# Changing a minibinder against a Rotaria RING-type domain-containing protein

Target: MIVNYFRYQQEALRNAEDDRKHHLEQLIREETEYQRREYDNDLSRMLQGITSASPSFIAEYRMNGRLKANDYLMFENCPICFSNFQVNRCYSRWPCEAGHIFHFNCMLGVLRTGNKCPLCRHPVESADLPNMNFILELMLR

Starting binder: SFERLVREKADDIKRRSDATLEEIRKAREAGDSEALIRAKSLYWDIGYEAVESLDFIRRVRALQ

Structure prediction before any mutation:
Amino acid sequence: MIVNYFRYQQEALRNAEDDRKHHLEQLIREETEYQRREYDNDLSRMLQGITSASPSFIAEYRMNGRLKANDYLMFENCPICFSNFQVNRCYSRWPCEAGHIFHFNCMLGVLRTGNKCPLCRHPVESADLPNMNFILELMLR
Amino acid sequence: SFERLVREKADDIKRRSDATLEEIRKAREAGDSEALIRAKSLYWDIGYEAVESLDFIRRVRALQ
């Protein structure tokens, strides 16, 4: 009886971890495809070498990065949109030393177009490295 | 001449980006994730500079 209950709980925990892993993998694929589509549809952006946060970082952020605004944020505004945190109470913390905060969706937009904190420029993991030799070849043609 | 200045700029970017690639390699080998993030960010900054340079070079060439 106790052994069967323990095995049931262990199986339930493993299944929940598998589901979370599968969900994370799906989010990584979505962010990878998003970055590829932006790259393919805008040659100017491809040539600019604009970096975003890595697909895996963005996926993890989408899965676990939401925090709910509370009374401590009542009088504070998001530095990106300048709207109060009471409007769209979902916020997130940049992993910089100062712990700068932004609306969840505002920070997601930053992560999809760059990899640096808007306030202190602290970087997170970037997407793949630019093809520097390709850019240099185009300069010399 | 302009094309000589272009070659000098390309050489400078190549030199700095190669040095930064070495920093990335060292950071990966050491398992230093903060150094890796910083070095990759610097490499992207050099890439952004290269794209801006290319855009300017193309504008100048279009006037000739």

Every structure and binding outcome here is a computed prediction, not a measurement.

## Round 1: leucine in place of Tyr48

Q: Would leucine in place of the binder's Tyr48 likely compromise its hold on the target?

A: Unlikely; the predicted hold stays about the same. Neither side chain touches the target steadily, so there seems little to lose. The starting binder remains the working design.

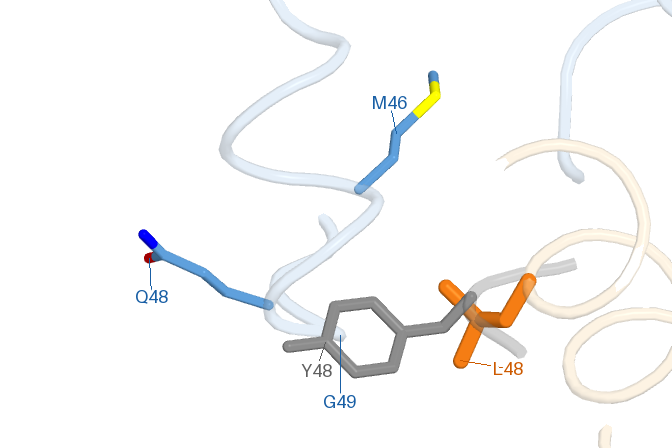
Leucine in place of Tyr48 near target Met46, Gln48 and Gly49, with the old side chain gray, the new one orange and target residues blue. Throughout, dashed lines are the polar contacts of just the one model drawn; the discussion ignores those that don't recur across predictions.

## Round 2: tyrosine in place of Gly47, arginine in place of Glu52

Q: Should I expect these two changes to the binder's second helix to leave binding intact, or alter it?

A: Alter it, for the better, in the prediction. Gly47 only grazes the target's Pro130, Met132 and Ile135, whereas tyrosine packs against all three, plausibly filling space on a nonpolar patch. Arg52 brushes target Leu47, where glutamate had no steady contact. Neither change is tested alone, so the credit cannot be divided. Both enter the working design.

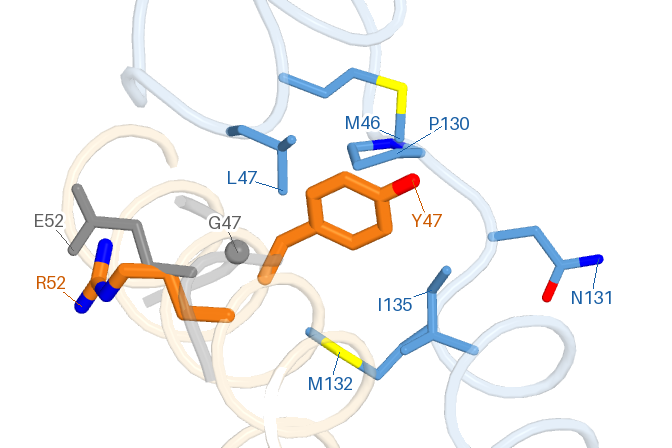
Tyrosine in place of Gly47 and arginine in place of Glu52, with target Leu47, Pro130, Met132 and Ile135.

## Round 3: phenylalanine in place of Trp44, tyrosine in place of Ile46

Q: How does this pair of changes alter the way the binder recognises the target?

A: Predicted recognition is essentially unchanged. Phenylalanine cannot make tryptophan's hydrogen bond to the backbone of target Ala127, but it still packs on Thr51, Ala127 and Pro130, which may suffice. Tyr46 only skims target Met132, which isoleucine packed against. Neither change is kept.

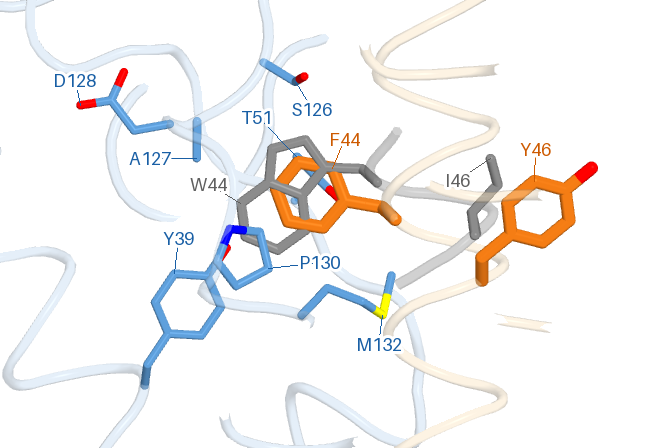
Phenylalanine in place of Trp44 and tyrosine in place of Ile46, with target Thr51, Ala127, Pro130 and Met132.

## Round 4: isoleucine in place of Trp44

Q: Claim: this variant and the working design bind the target about equally. True or false?

A: True, as modelled. Isoleucine gives up the ring's hydrogen bond and its packing on target Tyr39, Thr51, Ala127 and Pro130, merely grazing Ile50. The contacts do not explain why this costs so little. Trp44 stays.

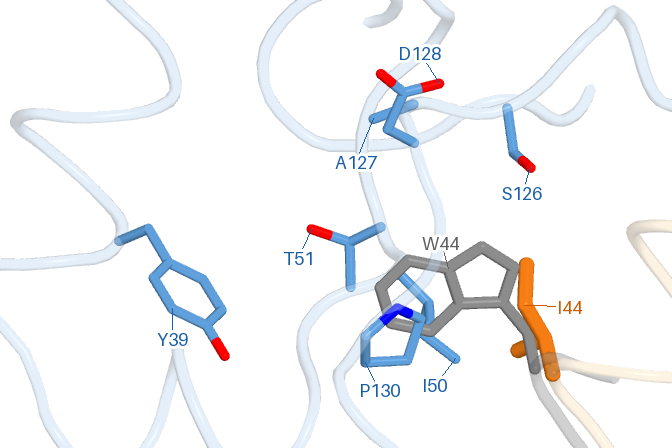
Isoleucine in place of Trp44, with target Tyr39, Ile50, Thr51, Ala127 and Pro130.

## Round 5: alanine in place of Ser17

Q: True or false: this variant would outperform the working design in binding the target.

A: False; the two are predicted to tie. Both small side chains on the binder's first helix rest against target Met132, suggesting that serine's hydroxyl adds little. Ser17 stays.

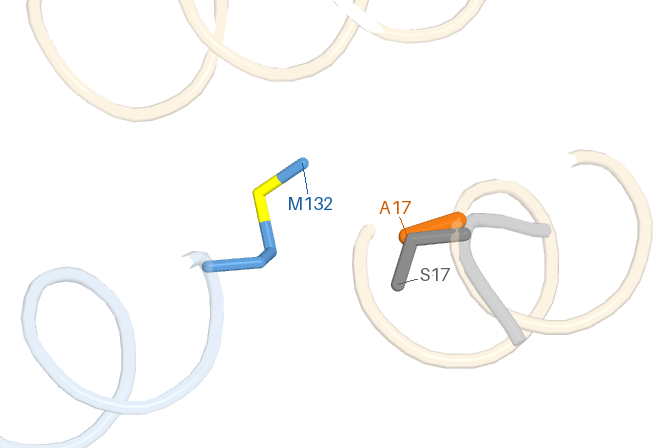
Alanine in place of Ser17, beside target Met132.

## Round 6: leucine in place of Arg7, tyrosine in place of Ala10

Q: Would these changes likely compromise the binder's hold?

A: Unlikely; the computed hold is much the same. Leu7 has only a glancing contact with target Leu140, which arginine packed against, while Tyr10 reaches both Leu136 and Leu140. The binder's Lys9 and Ile13 lose contact with target Met139. Gains and losses may cancel, and neither change is kept.

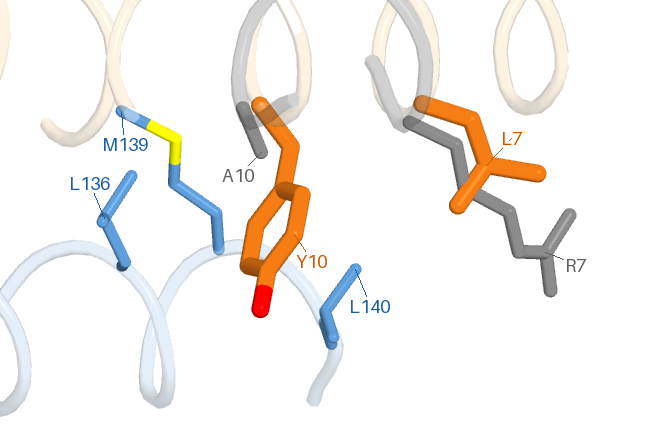
Leucine in place of Arg7 and tyrosine in place of Ala10, with target Leu136, Met139 and Leu140.

## Round 7: glutamate in place of Ala50

Q: Should I expect this change to leave binding intact, or alter it?

A: Alter it, much for the worse, according to the prediction. The binder's Ala50 lies against target Ile135, and with glutamate no reliable bound arrangement emerges. A longer, charged side chain probably fits poorly on this hydrophobic surface. Ala50 stays.

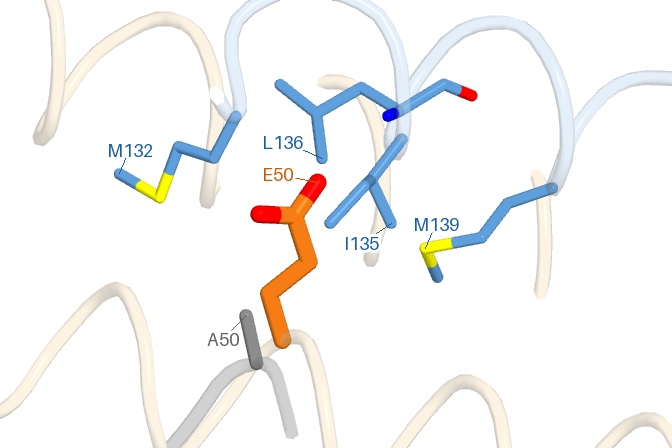
Glutamate in place of Ala50, with target Met132, Ile135, Leu136 and Met139.

## Round 8: lysine in place of Arg61

Q: How does this change alter the way the binder recognises the target?

A: Modelled recognition is about the same. Arginine hydrogen-bonds to the backbone of target Met139, and lysine bonds instead to that of Arg141, at the target's very end. One polar contact replaces another, and the working design keeps Arg61.

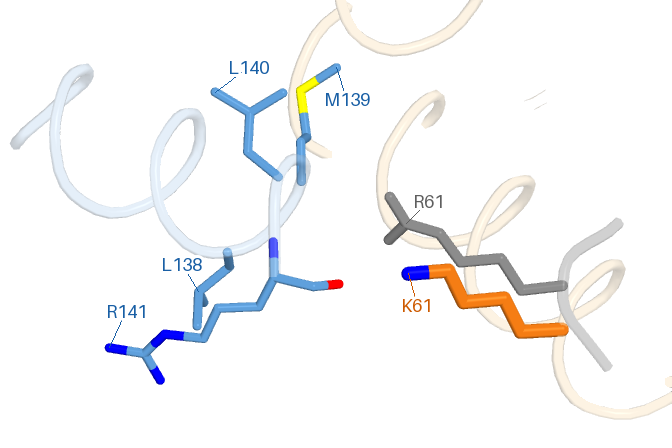
Lysine in place of Arg61, with target Met139 and Arg141.

## Round 9: phenylalanine in place of Ile46, valine in place of Ala50

Q: Claim: this variant and the working design bind about equally. True or false?

A: False; the variant is predicted to bind far worse. The original residues pack on target Met132 and Ile135 respectively, but the variant cannot be placed on the target with confidence. An aromatic ring at binder position 46 was tolerated in round 3, while both larger replacements for Ala50 accompany steep losses. Crowding at position 50 is therefore the likelier cause, though valine is not tested alone. Both changes are dropped.

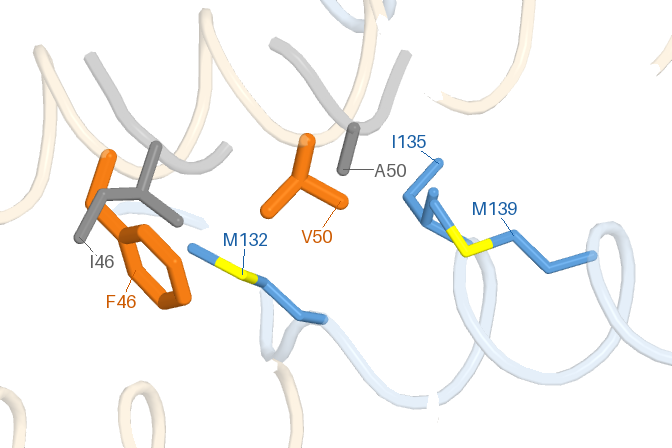
Phenylalanine in place of Ile46 and valine in place of Ala50, with target Met132, Ile135 and Met139.

## Round 10: asparagine in place of Trp44, glutamate in place of Tyr48

Q: True or false: this variant would outperform the working design in binding.

A: False; the prediction is a tie. Asn44 trades tryptophan's contacts for a hydrogen bond to target Ser126. The binder's Tyr48, which by now packs on target Met46, Gly49 and Ile50, gives way to a glutamate with no lasting contact. Neither ring appears essential in this arrangement, but the working design retains both.

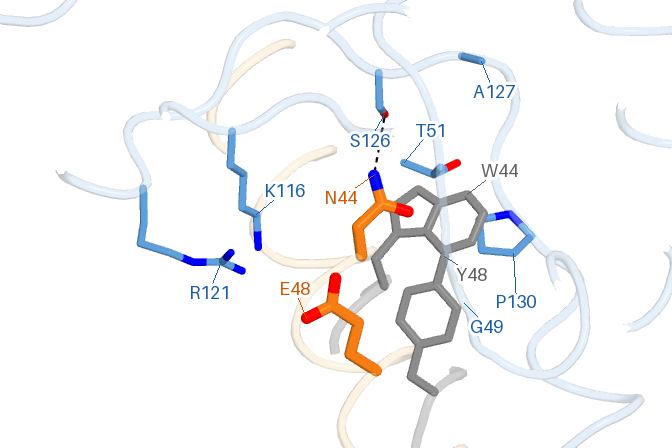
Asparagine in place of Trp44 and glutamate in place of Tyr48, with target Gly49, Thr51, Ser126, Ala127 and Pro130.

## Round 11: valine in place of Arg61

Q: Would this change likely compromise the binder's hold?

A: Unlikely; the hold is expected to stay about the same. Valine loses the hydrogen bond to target Met139 and makes no steady contact of its own. Together with round 8, this suggests that the bond contributes little. Arg61 stays.

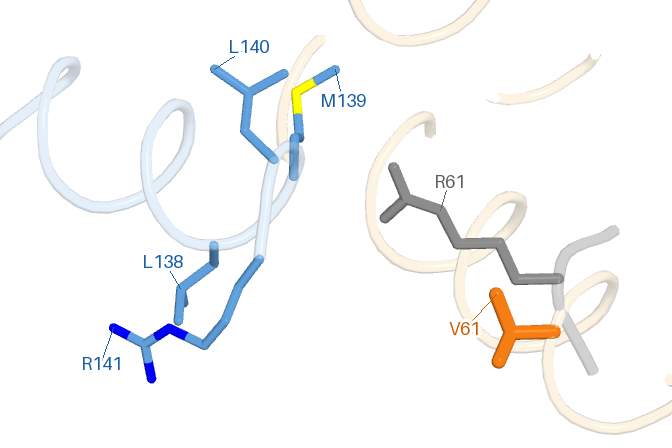
Valine in place of Arg61, with target Leu138, Met139, Leu140 and Arg141.

## Round 12: lysine in place of Ser41

Q: Should I expect this change to leave binding intact, or alter it?

A: Alter it, much for the better, in the prediction. Serine has no steady partner, whereas lysine packs on target Tyr39 and Met46, presumably through its long hydrocarbon stem. The binder also shifts on the target: its Trp44 gains target Thr32 and Gln35, and its Ile37 gains Leu47, while its Ile24 leaves Leu129. The benefit may owe as much to this repositioning as to lysine's own contacts. Lys41 joins the working design.

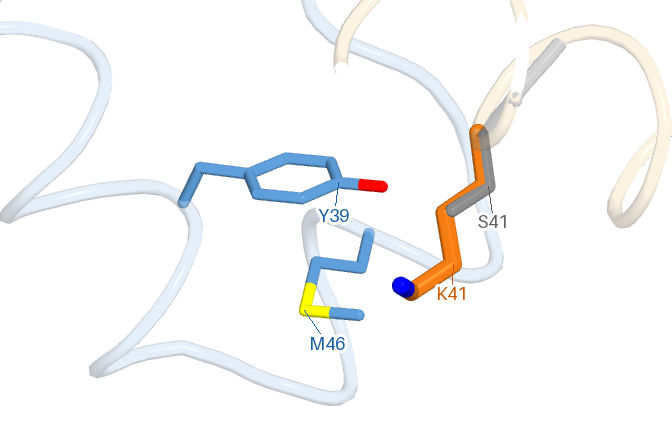
Lysine in place of Ser41, with target Tyr39 and Met46 and the old binder laid onto the new pose.

## Round 13: isoleucine in place of Arg7

Q: How does this change alter the way the binder recognises the target?

A: Predicted recognition worsens sharply. Isoleucine scarcely reaches target Leu140, which arginine packed against. Leucine lost the same packing without evident cost in round 6, albeit alongside Tyr10 and before the shift, so that loss alone is an uncertain explanation. Distant losses may matter too: the binder's Trp44 and Tyr48 give up hydrogen bonds to target Ala127 and Glu33. Arg7 stays.

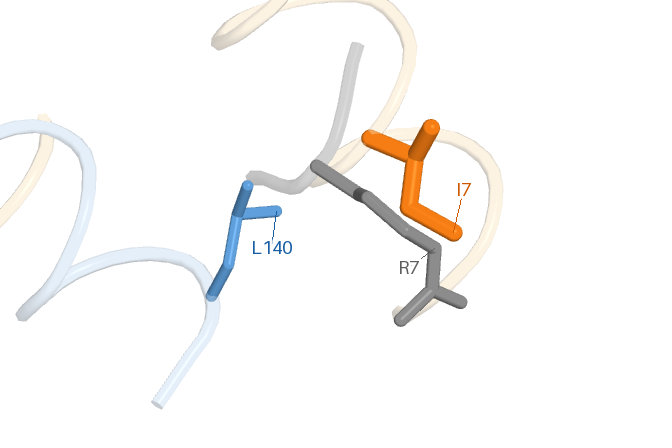
Isoleucine in place of Arg7, beside target Leu140.

## Round 14: leucine in place of Tyr43, phenylalanine in place of Arg58

Q: Claim: this variant and the working design bind about equally. True or false?

A: False; modelled binding is far worse. Tyr43 packs on target Leu129, Pro130 and Met132 and hydrogen-bonds to the Pro130 backbone, while leucine keeps only the packing on Pro130. Arg58 lies along target His22, Glu25 and Gln26, hydrogen-bonding to His22. Phenylalanine still packs there but loses the bond and the positive charge. Either loss could be responsible, and both changes are dropped.

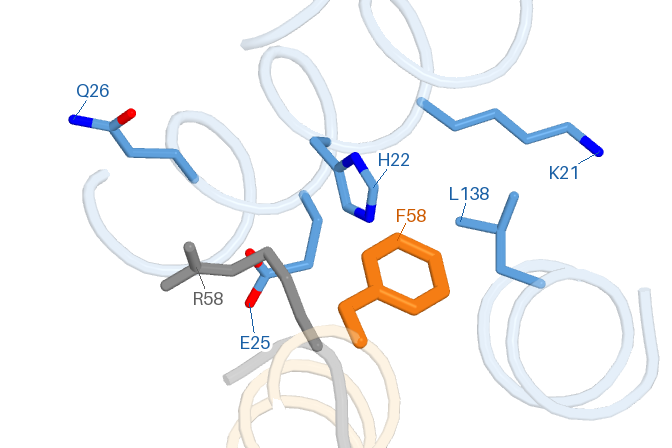
Phenylalanine in place of Arg58, with target Lys21, His22, Glu25 and Gln26.

## Round 15: serine in place of Lys40, leucine in place of Arg58

Q: True or false: this variant would outperform the working design in binding.

A: False; it is predicted to underperform by a wide margin. Serine forfeits lysine's salt bridge with target Asp128 and only brushes Met46. Leu58 packs on target Lys21 and Glu25 but cannot hydrogen-bond to His22. Two steep losses now involve a hydrophobic residue at binder position 58, hinting that this polar patch prefers arginine, though neither round isolates it. Neither change is kept.

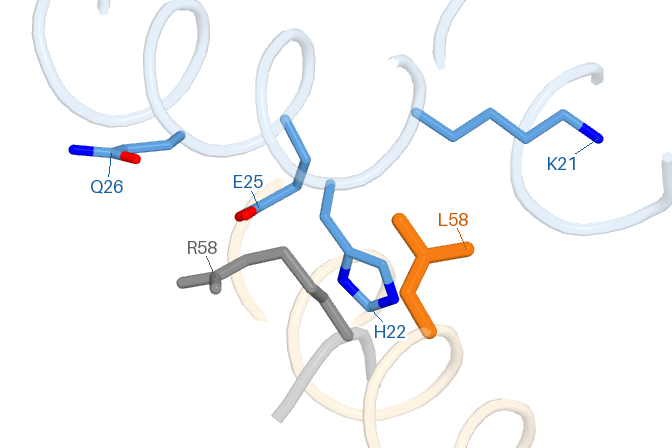
Leucine in place of Arg58, with target Lys21, His22, Glu25 and Gln26.

## Round 16: histidine in place of Tyr47

Q: Would this change likely compromise the binder's hold?

A: Yes, the predicted hold weakens greatly. Tyrosine spans target Thr32, Pro130, Met132 and Ile135, while the smaller, more polar histidine reaches only Pro130 and Met132. The binder's Trp44 also loses its contact with target Thr32 and its bond to Ala127. A large ring seems necessary to bridge these two parts of the target. Tyr47 stays.

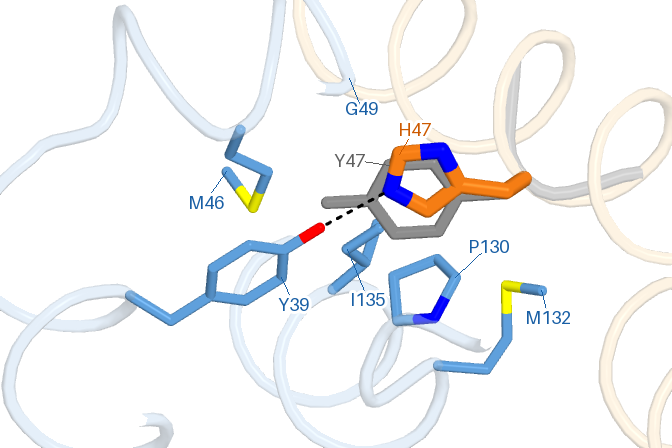
Histidine in place of Tyr47, with target Pro130, Met132 and Ile135 and the old binder laid onto the new pose.

## The final design

The best design overall comes from round 12 and carries Lys41, Tyr47 and Arg52. It is predicted, with a confident interface, to bind far better than the starting binder.

Final binder: SFERLVREKADDIKRRSDATLEEIRKAREAGDSEALIRAKKLYWDIYYEAVRSLDFIRRVRALQ

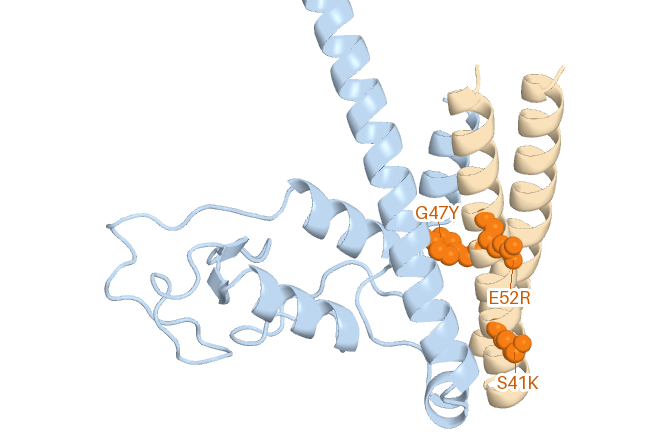
The final complex, with the target pale blue, the binder pale orange and side chains that differ from the start as orange spheres.

## What this target wants from a binder

The predictions favor covering the target's largely hydrophobic stretch from Leu129 to Leu140 while also reaching the region from His22 to Met46. On the binder, the clearest preferences are a large aromatic ring at position 47, a long side chain such as lysine at 41, and arginine retained at 7.

Less certainly, because they changed only in pairs, the predictions favor Tyr43 against target Pro130, Lys40 beside target Asp128, and Arg58 beside target His22. Binder positions 17, 44, 48 and 61 tolerate changes, but only the earlier arrangement was tested, and Trp44 and Tyr48 pack extensively in the final one.

The changes to avoid are histidine at 47, isoleucine at 7, glutamate or probably anything bulkier than alanine at 50, and possibly hydrophobic residues at 58.